# Nanobody replacements against a Dyella DUF4189 protein

The target is a DUF4189 domain-containing protein from unclassified Dyella, possibly a single domain of it.

Target sequence: MRYLSRWGSIATSNTTQKMGVSFGELSQSIAQRNAMERCASPDCRIDFTYRDQCVAVAWGATYSSMSSAMTVDEASAISMKRCRKKTSDCQIVYTECSPAEQVP

Starting nanobody, numbered sequentially rather than by an antibody scheme: QVQLVESGGGLVQAGGSLRLSCAASGITVPINFMGWYRQAPGKERELVAGINWRSGPTYYADSVKGRFTISRDNAKNTVYLQMNSLKPEDTAVYYCAALIGDYSLELYWGQGTQVTVSS

Predicted structure:
């Protein structure tokens, strides 16, 4: 049994409050390109890239955090802990998984 | 064409209750998060309660825990805020917010509904 890595990425814009996301992509470069295209603003930048894991985004009053782990629950716990160290009113607003794909 | 419409605000005496509703329309892509924020005059907007639409966890500001309950009706794309044991410091404009999208996620805001709690 072989596993192929699957990539995800998140791009954000400070001016439009948009997020472009990708997951399940064949490479890091594809994941980042797709996230940037979906963010669709001149000031978009890649904030987070992960592979074979799940991501969670926490938003707080003055800070946001993004973390990945093998499960949504783990990623969420990490992101919330980081957010709560910096600011109040933290909550998870986005989660996704990009597991490795098993191939014959 | 996504729109968020709040309702249920008003004037209530301290100790009373109100129930807010927020209906999302024009939804052609998934909702990721919906929640309630509030802003009192001269203060910054703050989270009141939120619900992760995909996985279900709820979140509450410390100042409202035990008094407010967020809930949802998935079929109607609607979120509710049950506000019990209201205090004068809960007086604010309450805004519904929603993060909507599958690959291009965007934050939408309602127009706000006034909640006034008199002593």
């Amino acid at each position: 049994m072989r596993y192929l890595s699957r990539w995800g990425s998140i791009a954000t814009s400070n001016t439009t409050q948009k997020m472009g996301v990708s997951f399940g992509e064949l490479s890091q470069s594809i994941a980042q390109r797709n996230a940037m295209e979906r963010c669709a603003s001149p000031d978009c930048r890649i904030d987070f890239t992960y592979r074979d894991q799940c991501v969670a985004v926490a938003w707080g009053a003055t800070y946001s955090s993004m973390s990945s782990a093998m499960t949504v629950d783990e990623a969420s716990a990490i992101s919330m802990k980081r957010c709560r160290k910096k600011t109040s009113d933290c909550q998870i607003v986005y989660t996704e998984c990009s597991p490795a794909e098993q191939v014959p | 064409q996504v729109q968020l419409v709040e309702s249920g605000g008003g004037l209530v005496q301290a100790g009373g209750s109100l129930r807010l509703s927020c209906a999302a329309s024009g939804i052609t892509v998934p909702i990721n998060f919906m929640g309630w924020y509030r802003q009192a005059p001269g203060k910054e907007r703050e989270l009141v309660a939120g619900i992760n639409w995909r996985s279900g966890p709820t979140y509450y500001a410390d100042s409202v825990k035990g008094r407010f309950t967020i809930s949802r009706d998935n079929a109607k794309n609607t979120v509710y805020l049950q506000m019990n044991s209201l205090k004068p410091e809960d007086t604010a404009v309450y805004y519904c917010a929603a993060l909507i999208g599958d690959y291009s996620l965007e934050l939408y805001w309602g127009q706000g509904t006034q909640v006034t709690v008199s002593s």

All structures and binding effects here come from computation, not from measurement.

## Mutant 1

Phe33Leu + Tyr59Ser + Tyr103Asp + Leu107Gly makes predicted binding much weaker, so the starting design remains the parent. In the parent, Phe33 (CDR1) rests on target Gln91 and Val93, and Tyr59 (CDR2) on Met80, Gln91 and Ile92. In CDR3, Tyr103 lies against target Phe23 and Arg38, and Leu107 against Trp59. The mutant cannot be placed reliably on the target. Shrinking all these side chains probably removes too much packing, though no single replacement can be blamed.

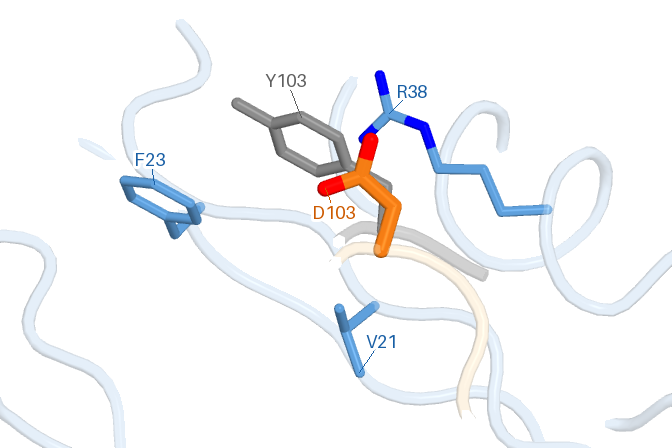
Tyr103Asp beside target Val21, Phe23 and Arg38, with the old side chain gray, the new one orange and target residues blue. In every panel, a dashed line is a polar contact in that particular model; the text counts only contacts that most of the models share.

## Mutant 2

Leu105Ile, in CDR3, is expected to hurt and is dropped. Either residue makes a backbone hydrogen bond with target Met19 and packs against Met19, Val21 and Tyr94. The losses lie elsewhere: framework Tyr37 gives up its hydrogen bond to target Gln91, and binder Tyr59 leaves Met80 and Ile92. Branching nearer the backbone may shift how this parent sits.

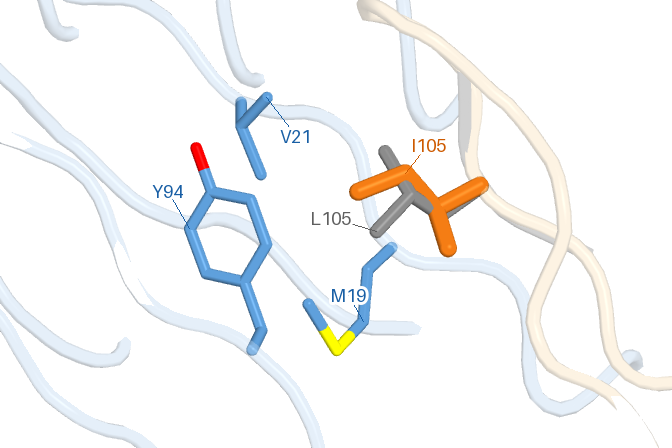
Leu105Ile with target Met19, Val21 and Tyr94.

## Mutant 3

With Arg54Asp + Tyr103Asp + Leu105Pro + Glu106Gln, predicted affinity decreases sharply, and the parent stays. No dependable complex emerges. In the parent, CDR2 Arg54 forms a salt bridge with target Glu96, CDR3 Glu106 touches Lys18, and Tyr103 and Leu105 pair through their backbones with target Val21 and Met19. Aspartate at 54 could repel Glu96, and proline lacks the amide hydrogen used in strand pairing, but these effects are not separated.

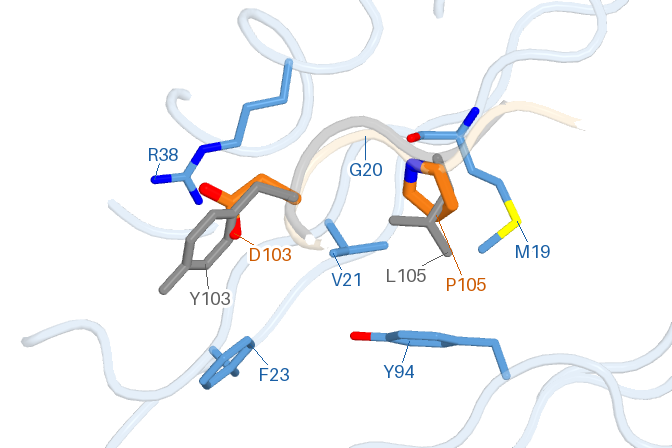
Leu105Pro and Tyr103Asp laid onto the parent's pose, near target Met19, Val21, Phe23, Arg38 and Tyr94.

## Mutant 4

Asn32His is superior by the score and becomes the parent. This CDR1 asparagine only grazes target Val93 and Tyr94, whereas histidine packs against Tyr94. Its flat ring plausibly offers the tyrosine a broader surface than the small amide does.

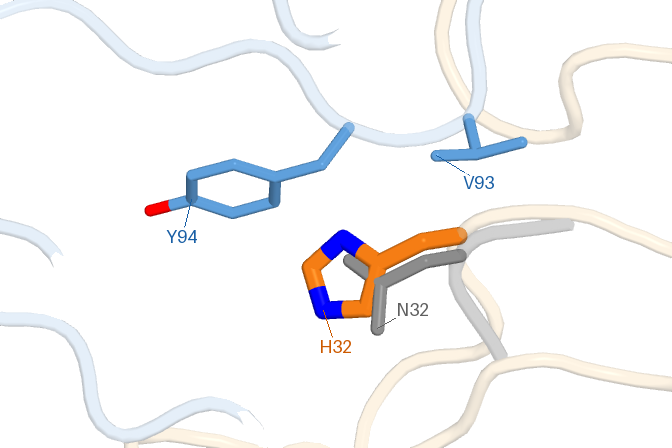
Asn32His next to target Val93 and Tyr94.

## Mutant 5

Tyr59Met leaves the nanobody less likely to bind, by the model, so tyrosine stays. Methionine keeps this CDR2 position against target Met80 and Gln91 but loses Ile92. Binder Arg54 also loses a hydrogen bond that it makes in the current parent to the backbone of target Thr95. A slim, flexible chain may support CDR2 less well than a rigid ring.

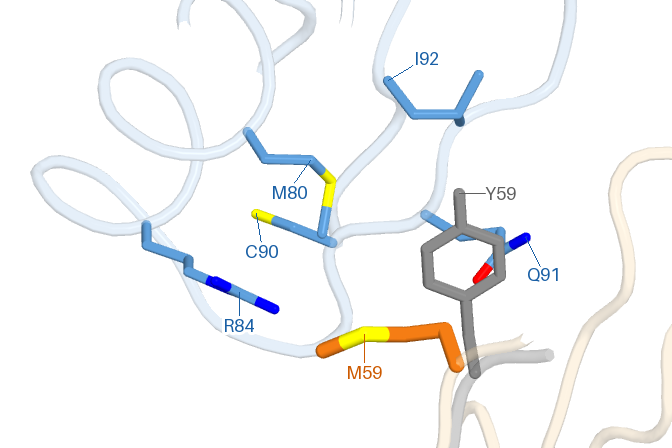
Tyr59Met among target Met80, Arg84, Cys90, Gln91 and Ile92.

## Mutant 6

Predicted binding is weaker with Tyr103Ile, which is set aside. The CDR3 backbone still bonds to target Val21 and the side chain still meets Arg38, but contact with Phe23 disappears. That loss need not be the cause; isoleucine's branched shape could also fit poorly here.

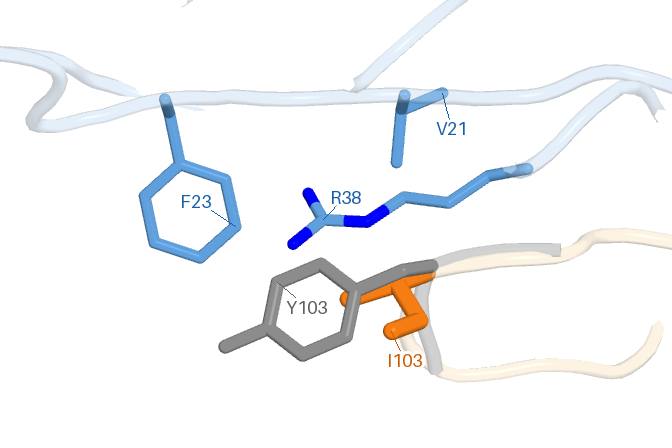
Tyr103Ile facing target Val21, Phe23 and Arg38.

## Mutant 7

Pro57Thr increases predicted affinity and joins Asn32His in the parent. Neither residue at this CDR2 position holds a lasting contact with the target, so contacts do not explain the gain. Releasing proline's backbone constraint may let the loop settle differently.

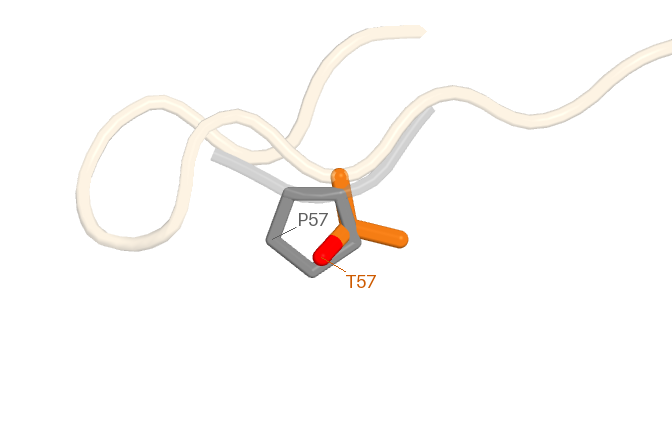
Pro57Thr, with no target residue near enough to draw.

## Mutant 8

Glu106Gln leaves predicted binding about the same and is not adopted here. In this parent, the CDR3 glutamate packs against target Lys18 and forms a salt bridge with it; neutral glutamine only brushes the lysine. The charge pair seems to add little, as is common when water competes for both partners.

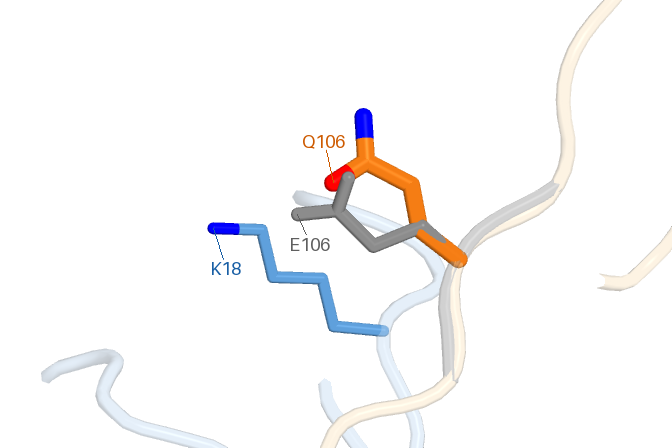
Glu106Gln beside target Lys18.

## Mutant 9

Asp102Arg is neither superior nor inferior by the score, and the parent is retained. The CDR3 aspartate skims target Val21, and arginine skims Val21 and Phe23. Tolerance of a full charge reversal suggests that this side chain is peripheral.

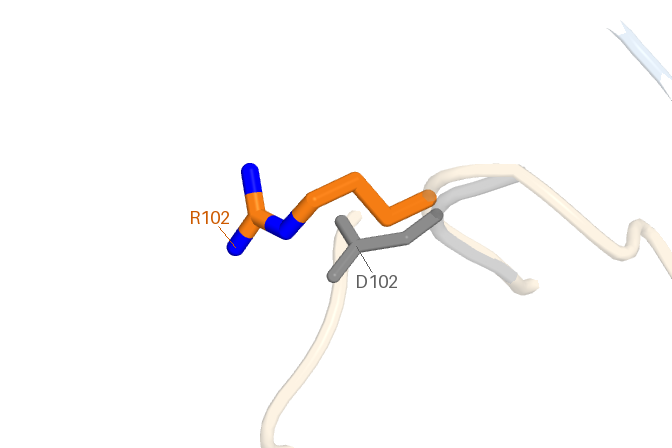
Asp102Arg, with no target residue within drawing range.

## Mutant 10

Phe33Tyr + Arg54Thr + Ser104Thr + Glu106Gln is expected to help, and all four enter the parent. In CDR1, Tyr33 keeps the ring against target Gln91 and Val93 and adds a hydrogen bond to Gln91, as its hydroxyl allows. In CDR2, Thr54 gives up arginine's salt bridge with target Glu96 and its bond to the Thr95 backbone, retaining only faint contact with Thr95.

In CDR3, Thr104 preserves serine's hydrogen bond to the target Arg38 backbone and adds packing on Lys18. Gln106 touches Lys18 without a salt bridge. Framework Glu46 also no longer sits near the like-charged target Asp89. No single replacement can take the credit, but both salt bridges appear dispensable in this combination.

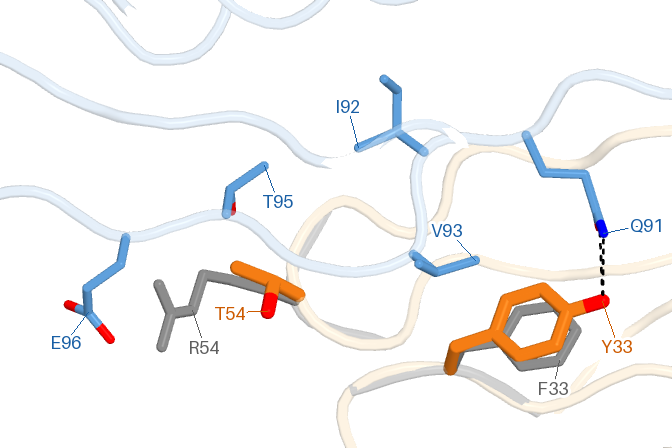
Phe33Tyr and Arg54Thr along target Gln91, Ile92, Val93, Thr95 and Glu96.

## Mutant 11

Predicted affinity decreases with Gly50Ser, so CDR2 keeps its glycine. Glycine scarcely reaches target Gln91, while serine hydrogen-bonds to it, and binder Tyr59 gains a bond to target Asp89. However, framework Tyr37 loses its bond to Gln91, framework Leu47 loses its packing there, and Tyr59 leaves target Met80. Even a small side chain seems to crowd this site, displacing more useful contacts than it brings.

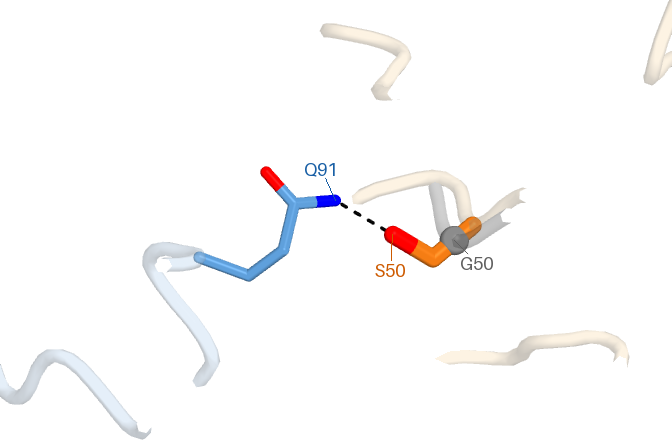
Gly50Ser next to target Gln91.

## Mutant 12

Tyr103Phe is about as likely to bind as the parent, by the model, and is not kept. Phenylalanine preserves the CDR3 backbone bond with target Val21 and the packing against Phe23 and Arg38. The tyrosine hydroxyl therefore appears to contribute little.

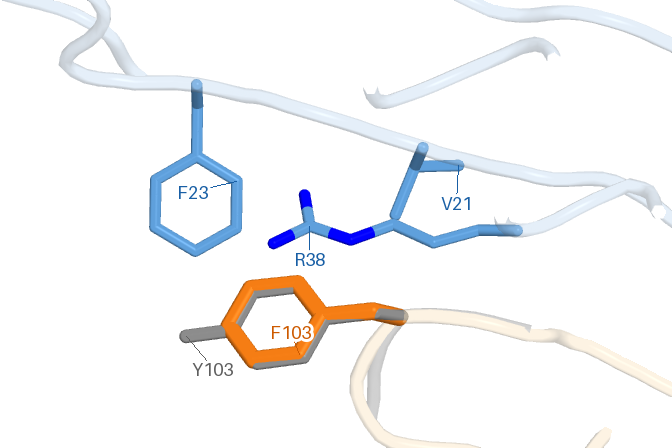
Tyr103Phe against target Val21, Phe23 and Arg38.

## Mutant 13

Thr104Ser, a return to the starting CDR3 residue, makes no clear difference to predicted affinity, and threonine stays. Serine loses the packing on target Lys18 but still bonds to the Arg38 backbone. The extra methyl group is thus unlikely to account for the gain in mutant 10 by itself.

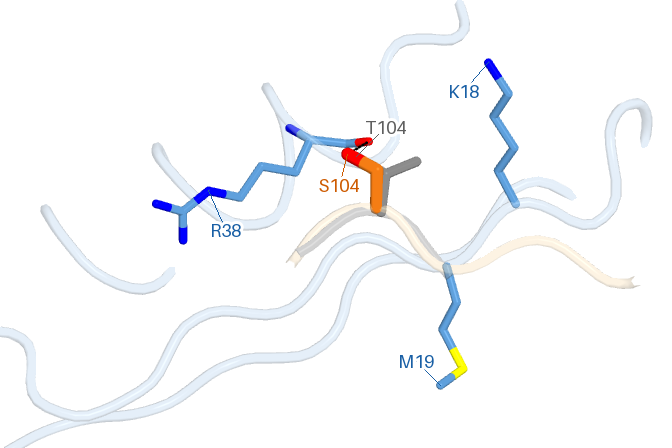
Thr104Ser near target Lys18, Met19 and Arg38.

## Mutant 14

Predicted binding is essentially unchanged by Tyr103Asn, and the parent stands. Like isoleucine in mutant 6, asparagine keeps this CDR3 position's backbone bond with target Val21 and its contact with Arg38 while losing Phe23. Losing Phe23 therefore does not by itself explain isoleucine's result. Branching close to the backbone may matter, although the two mutants have different parents.

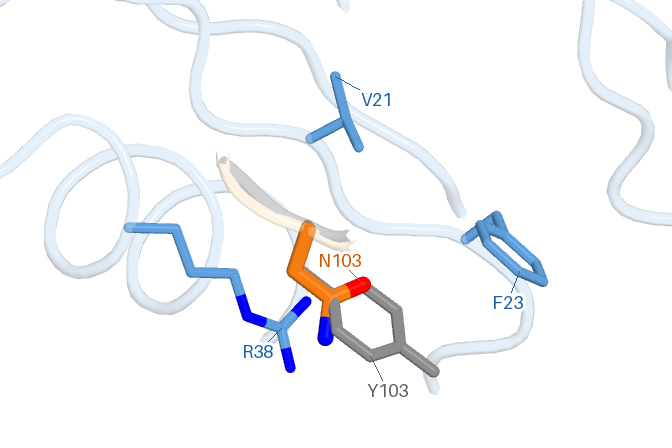
Tyr103Asn alongside target Val21, Phe23 and Arg38.

## Mutant 15

Tyr33Ser + Gly50Pro + Leu105Thr + Leu107Phe is far inferior by the score and is discarded. The model finds no trustworthy binding arrangement. Serine removes the CDR1 ring from target Gln91 and Val93, and proline stiffens CDR2 beside Gln91. In CDR3, threonine offers less nonpolar surface to target Met19, Val21 and Tyr94, while phenylalanine adds bulk where leucine meets Trp59. Any of these could contribute.

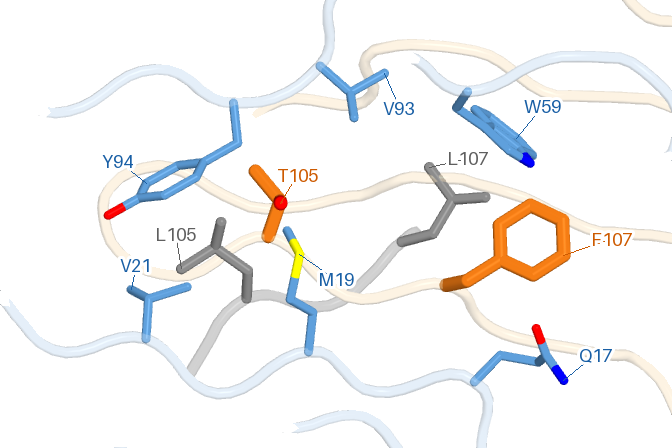
Leu105Thr and Leu107Phe with target Gln17, Met19, Val21, Trp59, Val93 and Tyr94.

## Mutant 16

Leu105Ile, now on the current parent, is expected neither to help nor to hurt, and leucine is retained. The CDR3 backbone bond with target Met19 and the packing on Met19, Val21 and Tyr94 persist. The distant losses of mutant 2 do not recur, suggesting that this replacement's cost depends on the rest of the nanobody.

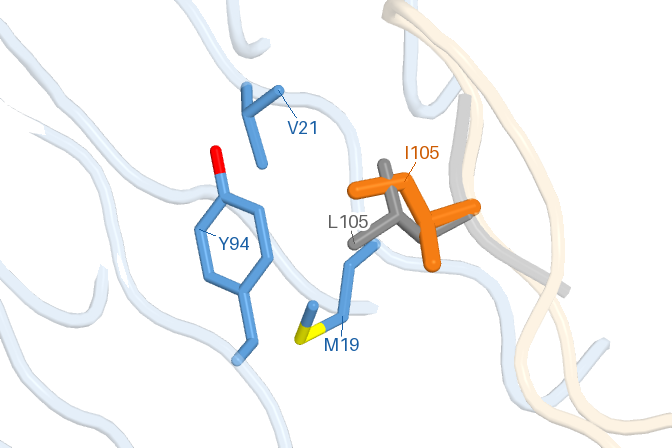
Leu105Ile amid target Met19, Val21 and Tyr94.

## The resulting design

The best design overall is mutant 10, carrying Asn32His + Phe33Tyr + Arg54Thr + Pro57Thr + Ser104Thr + Glu106Gln. Its predicted binding is much stronger than that of the starting nanobody, and its interface is modelled with confidence.

Final sequence: QVQLVESGGGLVQAGGSLRLSCAASGITVPIHYMGWYRQAPGKERELVAGINWTSGTTYYADSVKGRFTISRDNAKNTVYLQMNSLKPEDTAVYYCAALIGDYTLQLYWGQGTQVTVSS

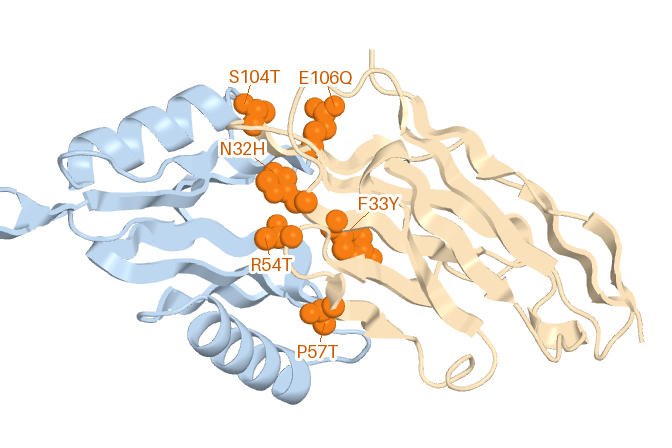
The whole final complex, with the target pale blue, the nanobody pale orange and side chains that differ from the start as orange spheres.

## What the target wants from a binder

The predictions favor a CDR3 that pairs its backbone with target Met19 and Val21 through positions 105 and 103. Position 105 suits leucine, with isoleucine tolerated only in the later parent. Position 103 accepts tyrosine, phenylalanine or asparagine, and either serine or threonine at 104 bonds to the target Arg38 backbone. Binder Leu99 and Leu107 cover target Trp59, though neither is tested alone.

Along the target strand from Gln91 to Tyr94, the predictions favor rings: binder His32 against Tyr94, Tyr33 against Gln91 and Val93, and Tyr59 against Ile92 and the nearby helical Met80. Binder Asn52 bonds to the Ile92 backbone, while Tyr37 and Leu47 hold Gln91, apparently helped by the space that Gly50 leaves. Threonine is preferred to proline at binder position 57, without direct contact.

Charge at binder positions 102 and 106 seems to matter little, and the best design does without Arg54. The predictions argue against serine at 50, methionine at 59, isoleucine at 103, and combinations that strip several packing side chains or bring proline into the interface.